# Side-chain replacements in a nanobody designed against UlaD

The surface covered by the nanobody was a largely helical patch on 3-keto-L-gulonate-6-phosphate decarboxylase (UlaD) from Enterobacterales. It included the end of one helix and the loop that follows, where nonpolar side chains lay among charged ones. All structures and changes in binding described here came from computation, and none was measured.

Target sequence: MLQVALDNQTMSDAYATTRLIADEVDIIEVGTILCVGEGVRAVRDLKALYPDKIVLADAKIADAGKILSRMCFEANADWVTVICCADINTAKGALEVAKEFGGDLQLN

Starting nanobody sequence: QVQLQESGGGLVQAGGSLRLSCAASGNTSSIYFMGWYRQAPGKEREFVAGIIEEITRYADSVKGRFTISRDNAKNTVYLQMNSLKPEDTAVYYCAADAFGVRGRYWGQGTQVTVSS

Predicted starting complex, target first:
């Protein structure tokens, strides 16, 4: 499986990149910079236009695992990242939400 | 609540053209995505085309033949289908996503049949 990271600050730049390479990748990662710059709308909009791709929200969750993961999964993320050094309860909370939505976690 | 009504389906010979329309009604101000899916007999529903603002995306199987467009004043999205092939035969569904709504709105579908 091939993955691309969209580390853009804006949706306009993210769309420009995605248009060029989407046909060649299986996973579209909404990078942490894009998550901060545009919020979870970046996840929602990209998944709406690319429903056949895996959309990974690279939120790098370090705390508030249930809340942050829920924001991403409600925006239709397939996968969400949690920092590998996060407290076990943060990872467990995020995993519980992932199971609710049929998604998964990725540990960084 | 959003209601979606498709129109424009029918029977057409291969190589022909059809234009599908989908009119949205109800609380349409929150719609950010509109698009088209299709489902052939015995197959899963598949993405055809979508539009957010002016950004469009097409499935590989329809690129260059189908064009999605929207008329914001009428809350309507269109799918112009050119160079139709028998494998385009399916029920075509309009889809819409709205802010603050979990899930997706679907139309009832319109049949497109392409004869060889």
């Amino acid at each position: 499986m091939l993955q691309v990271a969209l580390d853009n600050q804006t949706m306009s730049d993210a769309y420009a990149t995605t248009r060029l390479i989407a046909d060649e990748v299986d996973i579209i990662e909404v990078g942490t910079i894009l998550c901060v710059g545009e919020g979870v709308r970046a996840v929602r909009d990209l998944k709406a236009l690319y429903p056949d791709k895996i959309v990974l929200a690279d939120a790098k969750i370090a705390d508030a695992g249930k809340i942050l993961s829920r924001m991403c999964f409600e925006a239709n993320a397939d996968w969400v990242t949690v920092i590998c050094c996060a407290d076990i309860n943060t990872a467990k909370g995020a995993l519980e939400v992932a199971k609710e939505f049929g998604g998964d976690l990725q540990l960084n | 609540q959003v209601q979606l009504q498709e129109s424009g389906g029918g029977l057409v010979q291969a190589g022909g053209s059809l234009r599908l329309s989908c009119a949205a009604s109800g609380n349409t101000s929150s719609i950010y995505f509109m698009g088209w899916y299709r489902q052939a007999p015995g197959k899963e529903r598949e993405f055809v085309a979508g539009i957010i603002e002016e950004i469009t995306r097409y499935a590989d199987s329809v690129k260059g033949r189908f064009t999605i467009s929207r008329d914001n004043a009428k809350n309507t999205v269109y799918l112009q289908m050119n160079s139709l092939k028998p494998e385009d035969t399916a029920v075509y569904y309009c889809a819409a996503d709205a802010f603050g709504v979990r899930g997706r709105y679907w139309g009832q579908g319109t049949q497109v049949t392409v004869s060889s």

Residues are numbered sequentially along each chain, without an antibody numbering scheme. Each variant was made from, and compared with, the best design available at that point, called the parent. All replacements were in the nanobody, either in its framework or in its complementarity-determining regions (CDRs).

## 1. Arg57→Met

Arg57, in CDR2, hydrogen-bonded to the backbone of target Leu49, rested against that residue and Tyr50, and formed a salt bridge with target Asp52. With methionine in its place, the modelled interaction became much weaker, and the starting design remained the parent.

The variant could not be placed reliably on the target. Methionine offers a long, flexible chain but has neither a charge nor a side-chain hydrogen-bond donor, which suggested that this site needed the polar end of arginine.

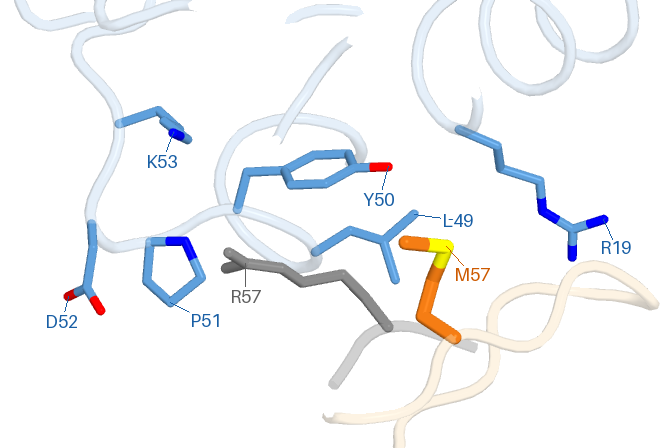
Arg57→Met beside target Leu49, Tyr50 and Asp52, with the old side chain in gray, the new one in orange and target residues in blue. In every panel, a dashed line is a polar contact in that particular model; the discussion ignores those that don't recur across predictions.

## 2. Gly100→Gln

Gly100, in CDR3, had no persistent contact with the target. Replacing it with glutamine left predicted binding essentially unchanged, and the parent was kept.

Glutamine found no lasting partner either. The loop apparently had room for a side chain here, but one too distant from the target to contribute.

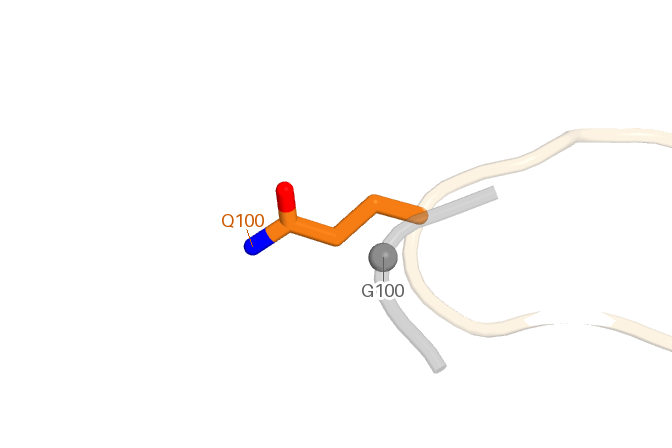
Gly100→Gln, with no target residue near enough to be drawn.

## 3. Phe99→Val

The neighboring CDR3 residue, Phe99, only grazed target Arg44. The valine variant outperformed the parent in silico and took its place.

Valine made the same marginal contact, so the contacts did not explain the gain. A smaller, β-branched residue may have suited the conformation of the loop better than a bulky ring with little to rest on.

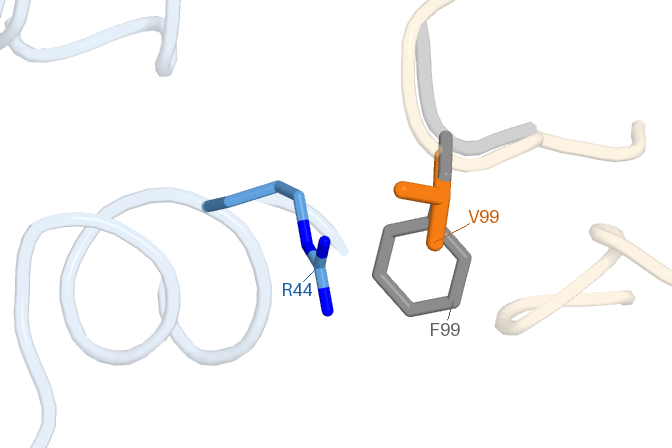
Phe99→Val near target Arg44.

## 4. Gly50→Asn + Arg104→Met

Gly50, in CDR2, lay just within reach of target Leu49, while Arg104, in CDR3, brushed target Ala48. Together, the replacements were computed to be strongly unfavorable, and neither was retained.

No dependable binding geometry emerged. Asparagine may have crowded the space beside Leu49 that glycine had left open, although its effect could not be separated from that of methionine.

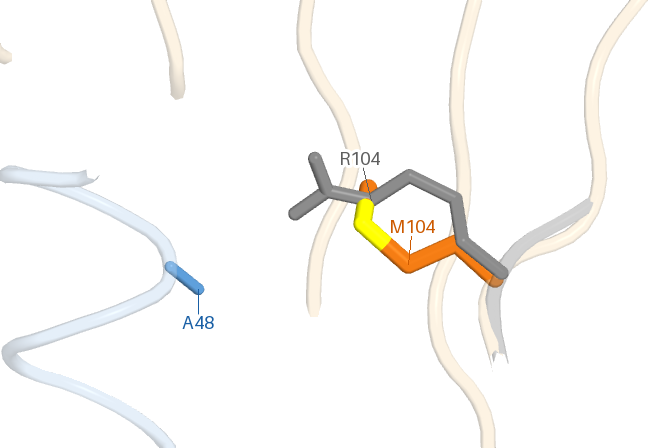
Arg104→Met near target Ala48, with the variant superimposed on the parent's pose.

## 5. Tyr32→His

In CDR1, the ring of Tyr32 lay against target Arg44. The histidine variant came out about level in the prediction, so tyrosine stayed.

Histidine preserved the contact with Arg44 and added a hydrogen bond to target Asp45. Either ring therefore seemed adequate. The new bond may have brought no net benefit because polar groups must give up their bonds to water before pairing with each other.

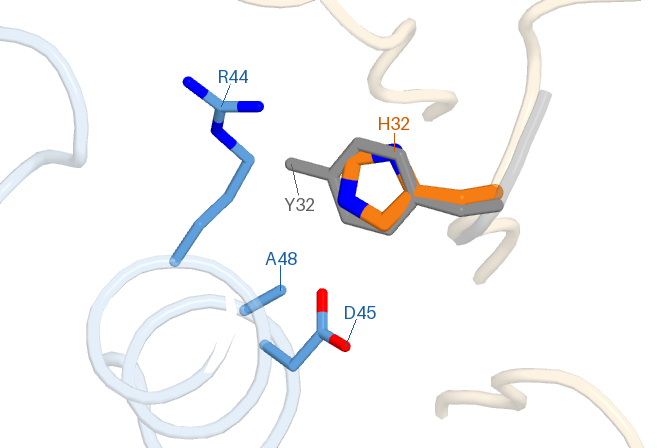
Tyr32→His beside target Arg44, Asp45 and Ala48.

## 6. Ile55→Val + Arg104→Pro

In the parent, Ile55 of CDR2 packed against target Tyr15 and Leu49, and Arg104 made only glancing contact with target Ala48. The modelled interface improved with this pair, and the variant became the new parent.

Valine still met Tyr15 but no longer Leu49, and proline had no consistent target contact. Added contact thus could not account for the result. Proline restricts the backbone and may have steadied CDR3, but neither replacement was tested alone.

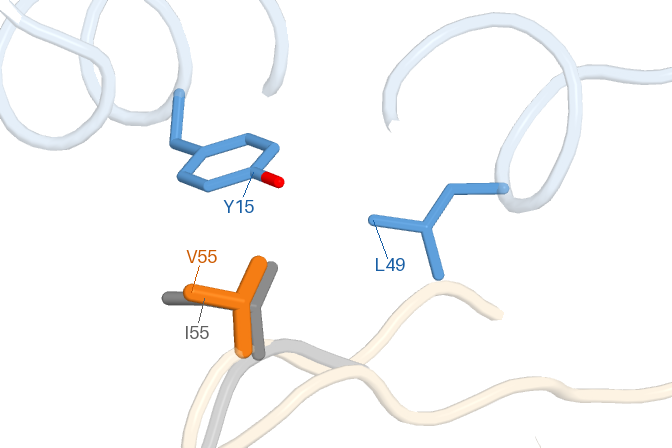
Ile55→Val beside target Tyr15 and Leu49.

## 7. Val55→Tyr

The newly introduced Val55 rested on target Tyr15. Enlarging it to tyrosine made no appreciable difference to the modelled interaction, and valine was retained.

Tyrosine kept the Tyr15 contact and reached target Ser12, with which it both packed and hydrogen-bonded. Elsewhere, nanobody Glu53 gained a salt bridge to target Arg41. These additions may have been too exposed to solvent to matter, and position 55 appeared tolerant of side-chain size.

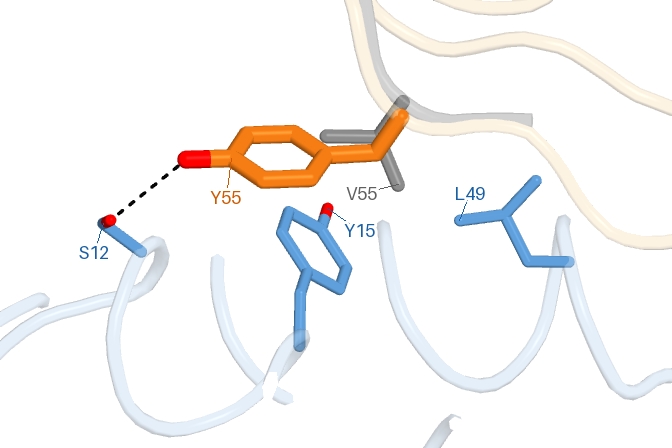
Val55→Tyr near target Ser12, Tyr15 and Leu49.

## 8. Tyr32→Lys + Arg102→Lys

Tyr32 leaned on target Arg44, and Arg102 of CDR3 on target Phe101. The double lysine variant came out behind in the prediction and was set aside.

Both contacts disappeared: Lys32 only skimmed target Asp45, and Lys102 had no stable partner. A new salt bridge between nanobody Asp97 and target Arg44 evidently did not compensate. Lysine lacks the flat face of a ring or a guanidinium group, which may have mattered at either position.

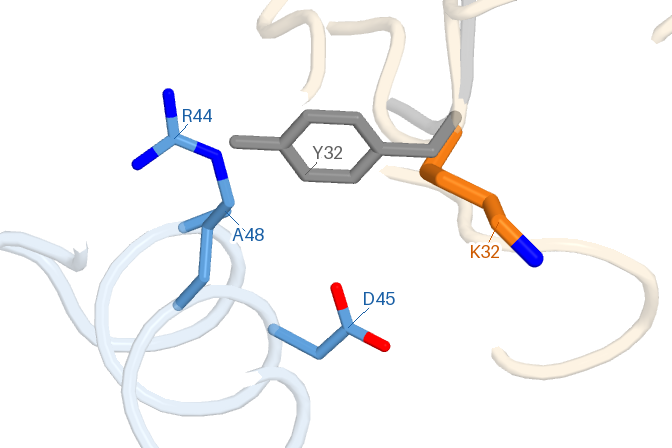
Tyr32→Lys near target Arg44, Asp45 and Ala48.

## 9. Arg57→Lys

This replacement conserved the positive charge of Arg57, the residue that engaged target Leu49, Tyr50 and Asp52. The variant underperformed in silico by a wide margin, leaving the parent in place.

Lysine maintained the hydrogen bond to the Leu49 backbone and the packing on Leu49 and Tyr50, but lost the salt bridge to Asp52. A contact that the parent made between framework Tyr37 and target Pro51 also vanished. Charge alone was apparently insufficient: the longer, forked side chain of arginine could probably reach a backbone carbonyl and a carboxylate at once, whereas a single amino group could not.

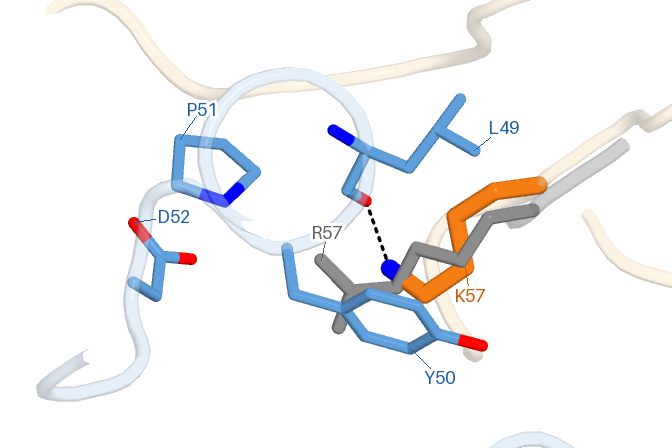
Arg57→Lys beside target Leu49, Tyr50, Pro51 and Asp52.

## 10. Ile52→Arg + Arg57→Trp

Ile52, in CDR2, packed against target Asp45 and Leu49, while Arg57 linked the Leu49 backbone to target Asp52. When both were replaced, the modelled interface deteriorated sharply, and the pair was discarded.

The position of the nanobody became uncertain. Tryptophan cannot form a salt bridge, and an arginine at position 52 did not rescue the complex. Since losing Arg57 had been costly by itself, this variant revealed little about Ile52.

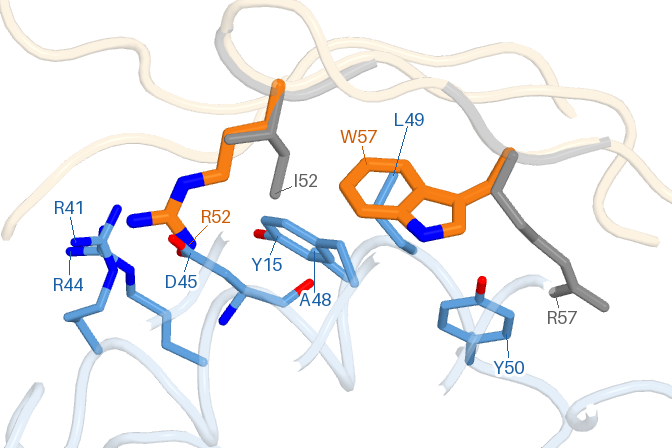
Ile52→Arg + Arg57→Trp near target Asp45, Leu49 and Tyr50, with the variant superimposed on the parent's pose.

## 11. Arg57→Tyr

Here tyrosine alone replaced the arginine that spanned target Leu49, Tyr50 and Asp52. The change was computed to be highly unfavorable and was not carried forward.

The prediction did not settle on a credible complex. Tyrosine can pack and donate a hydrogen bond, but its rigid, neutral side chain presumably could not reproduce the combined reach and charge of arginine.

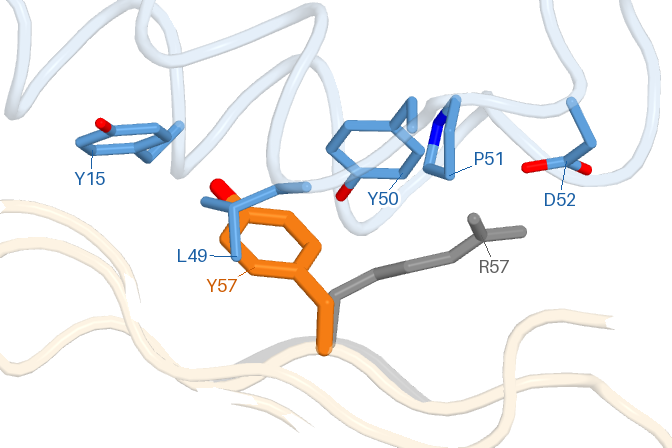
Arg57→Tyr near target Leu49, Tyr50 and Asp52, with the variant superimposed on the parent's pose.

## 12. Arg102→Tyr

Arg102 lay against the ring of target Phe101. With tyrosine at this position the modelled interaction grew weaker, so arginine was kept.

Tyrosine also packed on Phe101, and the contacts therefore offered no clear explanation. Arginine may have benefited from its flexibility or from attraction to nearby target Glu74, although no salt bridge was seen.

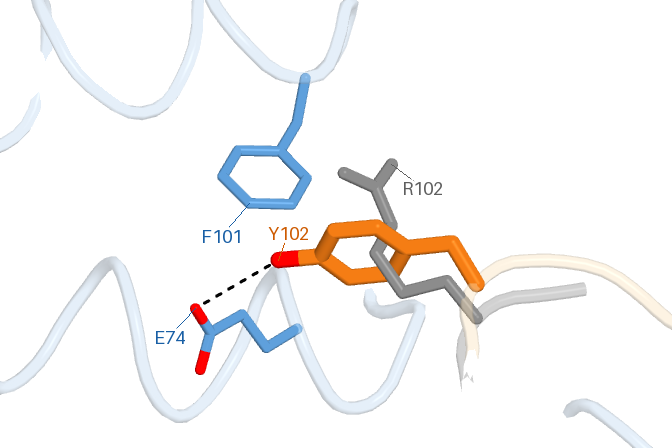
Arg102→Tyr near target Glu74 and Phe101.

## 13. Phe33→Tyr

Phe33, in CDR1, covered target Ala48 and Leu49. Adding a hydroxyl group to its ring put the variant far behind in the prediction, and the parent was unchanged.

Tyrosine retained both contacts and hydrogen-bonded to the backbone of Ala48, but framework Tyr37 lost its hold on target Pro51. Accommodating the hydroxyl in this snug, nonpolar site may have shifted the nanobody, at a cost greater than the hydrogen bond could repay.

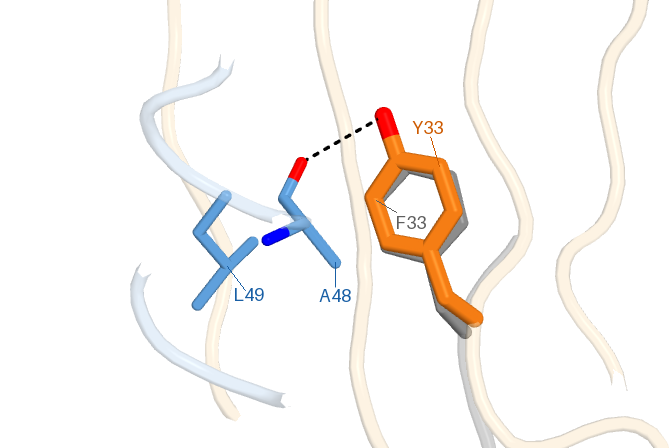
Phe33→Tyr beside target Ala48 and Leu49.

## 14. Asp97→Leu + Gly103→Pro

Within CDR3, Asp97 scarcely reached target Ala48, and Gly103 had no regular contact with the target. This combination was computed to be favorable, and it was adopted as the parent.

Leucine packed against Ala48, proline remained without a steady partner, and nanobody Arg102 gained a hydrogen bond to target Asn76. A hydrocarbon side chain plausibly suited the methyl group of alanine better than a carboxylate did, while consecutive prolines at 103 and 104 may have helped to orient the loop. The share due to each replacement remained unknown.

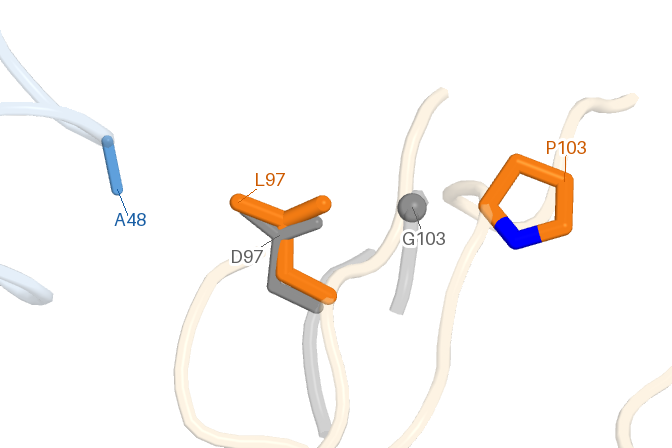
Asp97→Leu + Gly103→Pro near target Ala48.

## 15. Tyr32→Met + Arg102→Val

In the new parent, Tyr32 still rested on target Arg44, and Arg102 hydrogen-bonded to target Asn76. The doubly replaced variant underperformed severely in silico and was dropped.

No well-defined binding mode was obtained. Methionine removed the ring facing Arg44, and valine had no polar group to offer Asn76. Either loss, or both, could have been responsible.

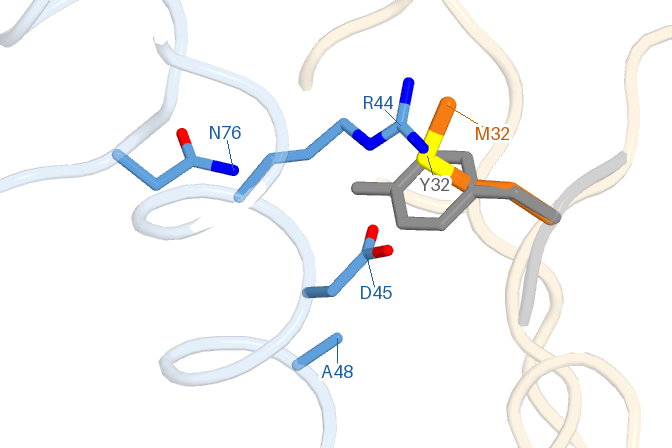
Tyr32→Met near target Arg44, Asp45, Ala48 and Asn76, with the variant superimposed on the parent's pose.

## 16. Thr56→Ile + Arg57→Gly

Thr56, in CDR2, made no sustained target contact, whereas Arg57 engaged target Leu49, Tyr50 and Asp52. The modelled interaction was far weaker after these replacements, and the parent was retained.

The variant had no trustworthy placement on the target. Glycine removed the entire side chain at position 57, the likeliest cause given the other variants there, though a contribution from isoleucine could not be excluded.

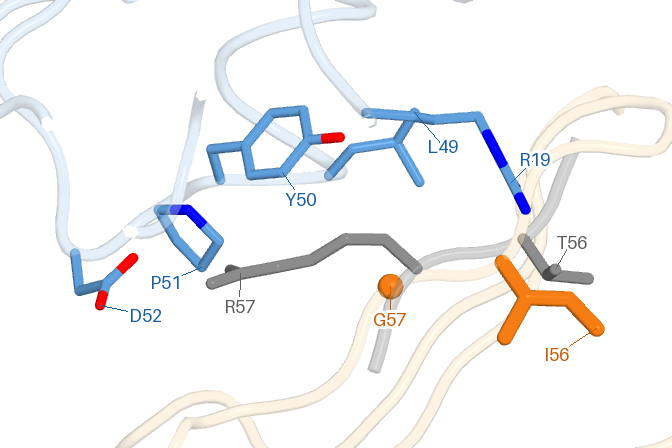
Thr56→Ile + Arg57→Gly near target Leu49, Tyr50 and Asp52.

## The resulting design and the preferences of the target

The best design was variant 14, which carried Ile55→Val + Asp97→Leu + Phe99→Val + Gly103→Pro + Arg104→Pro. It came out far ahead of the starting nanobody in the prediction, and its interface was modelled with confidence.

Final nanobody sequence: QVQLQESGGGLVQAGGSLRLSCAASGNTSSIYFMGWYRQAPGKEREFVAGIIEEVTRYADSVKGRFTISRDNAKNTVYLQMNSLKPEDTAVYYCAALAVGVRPPYWGQGTQVTVSS

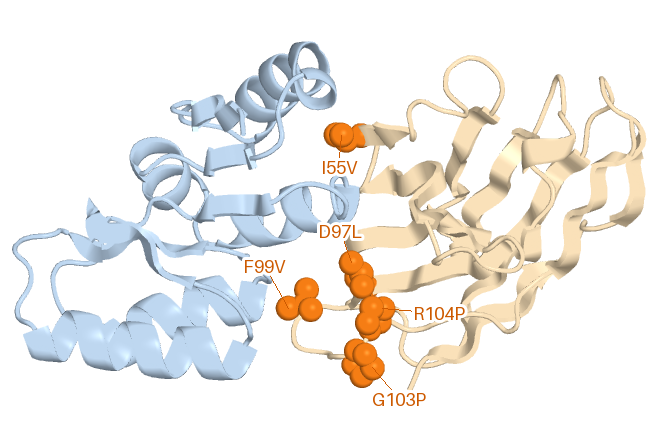
The final complex, with the target in pale blue, the nanobody in pale orange and side chains that differ from the start as orange spheres.

The predictions favored nonpolar cover for target Ala48 and Leu49, supplied in the final model by Phe33, Ile52, Val55 and Leu97, with Val55 again reaching Leu49 as well as Tyr15. Beside this patch, they strongly favored arginine at nanobody position 57, joining the Leu49 backbone to target Asp52. Framework Tyr37 and Phe47 packed on target Pro51, and Lys63 paired with target Asp23 despite the like charge of nearby nanobody Asp60; these framework positions were not varied.

Toward the edges, the predictions favored a ring at position 32, either tyrosine or histidine, against target Arg44, and arginine at 102, which finally bonded to target Asn76. In CDR3 they preferred valine to phenylalanine at 99, and prolines at 103 and 104 each arrived as part of a favorable pair. They argued against replacing Arg57, even with lysine, against adding a hydroxyl to Phe33 and, less conclusively, against enlarging nanobody Gly50. Extra hydrogen bonds from positions 32 and 55 brought no predicted gain, so the designs favored were those that preserved the nonpolar center and its adjoining arginine.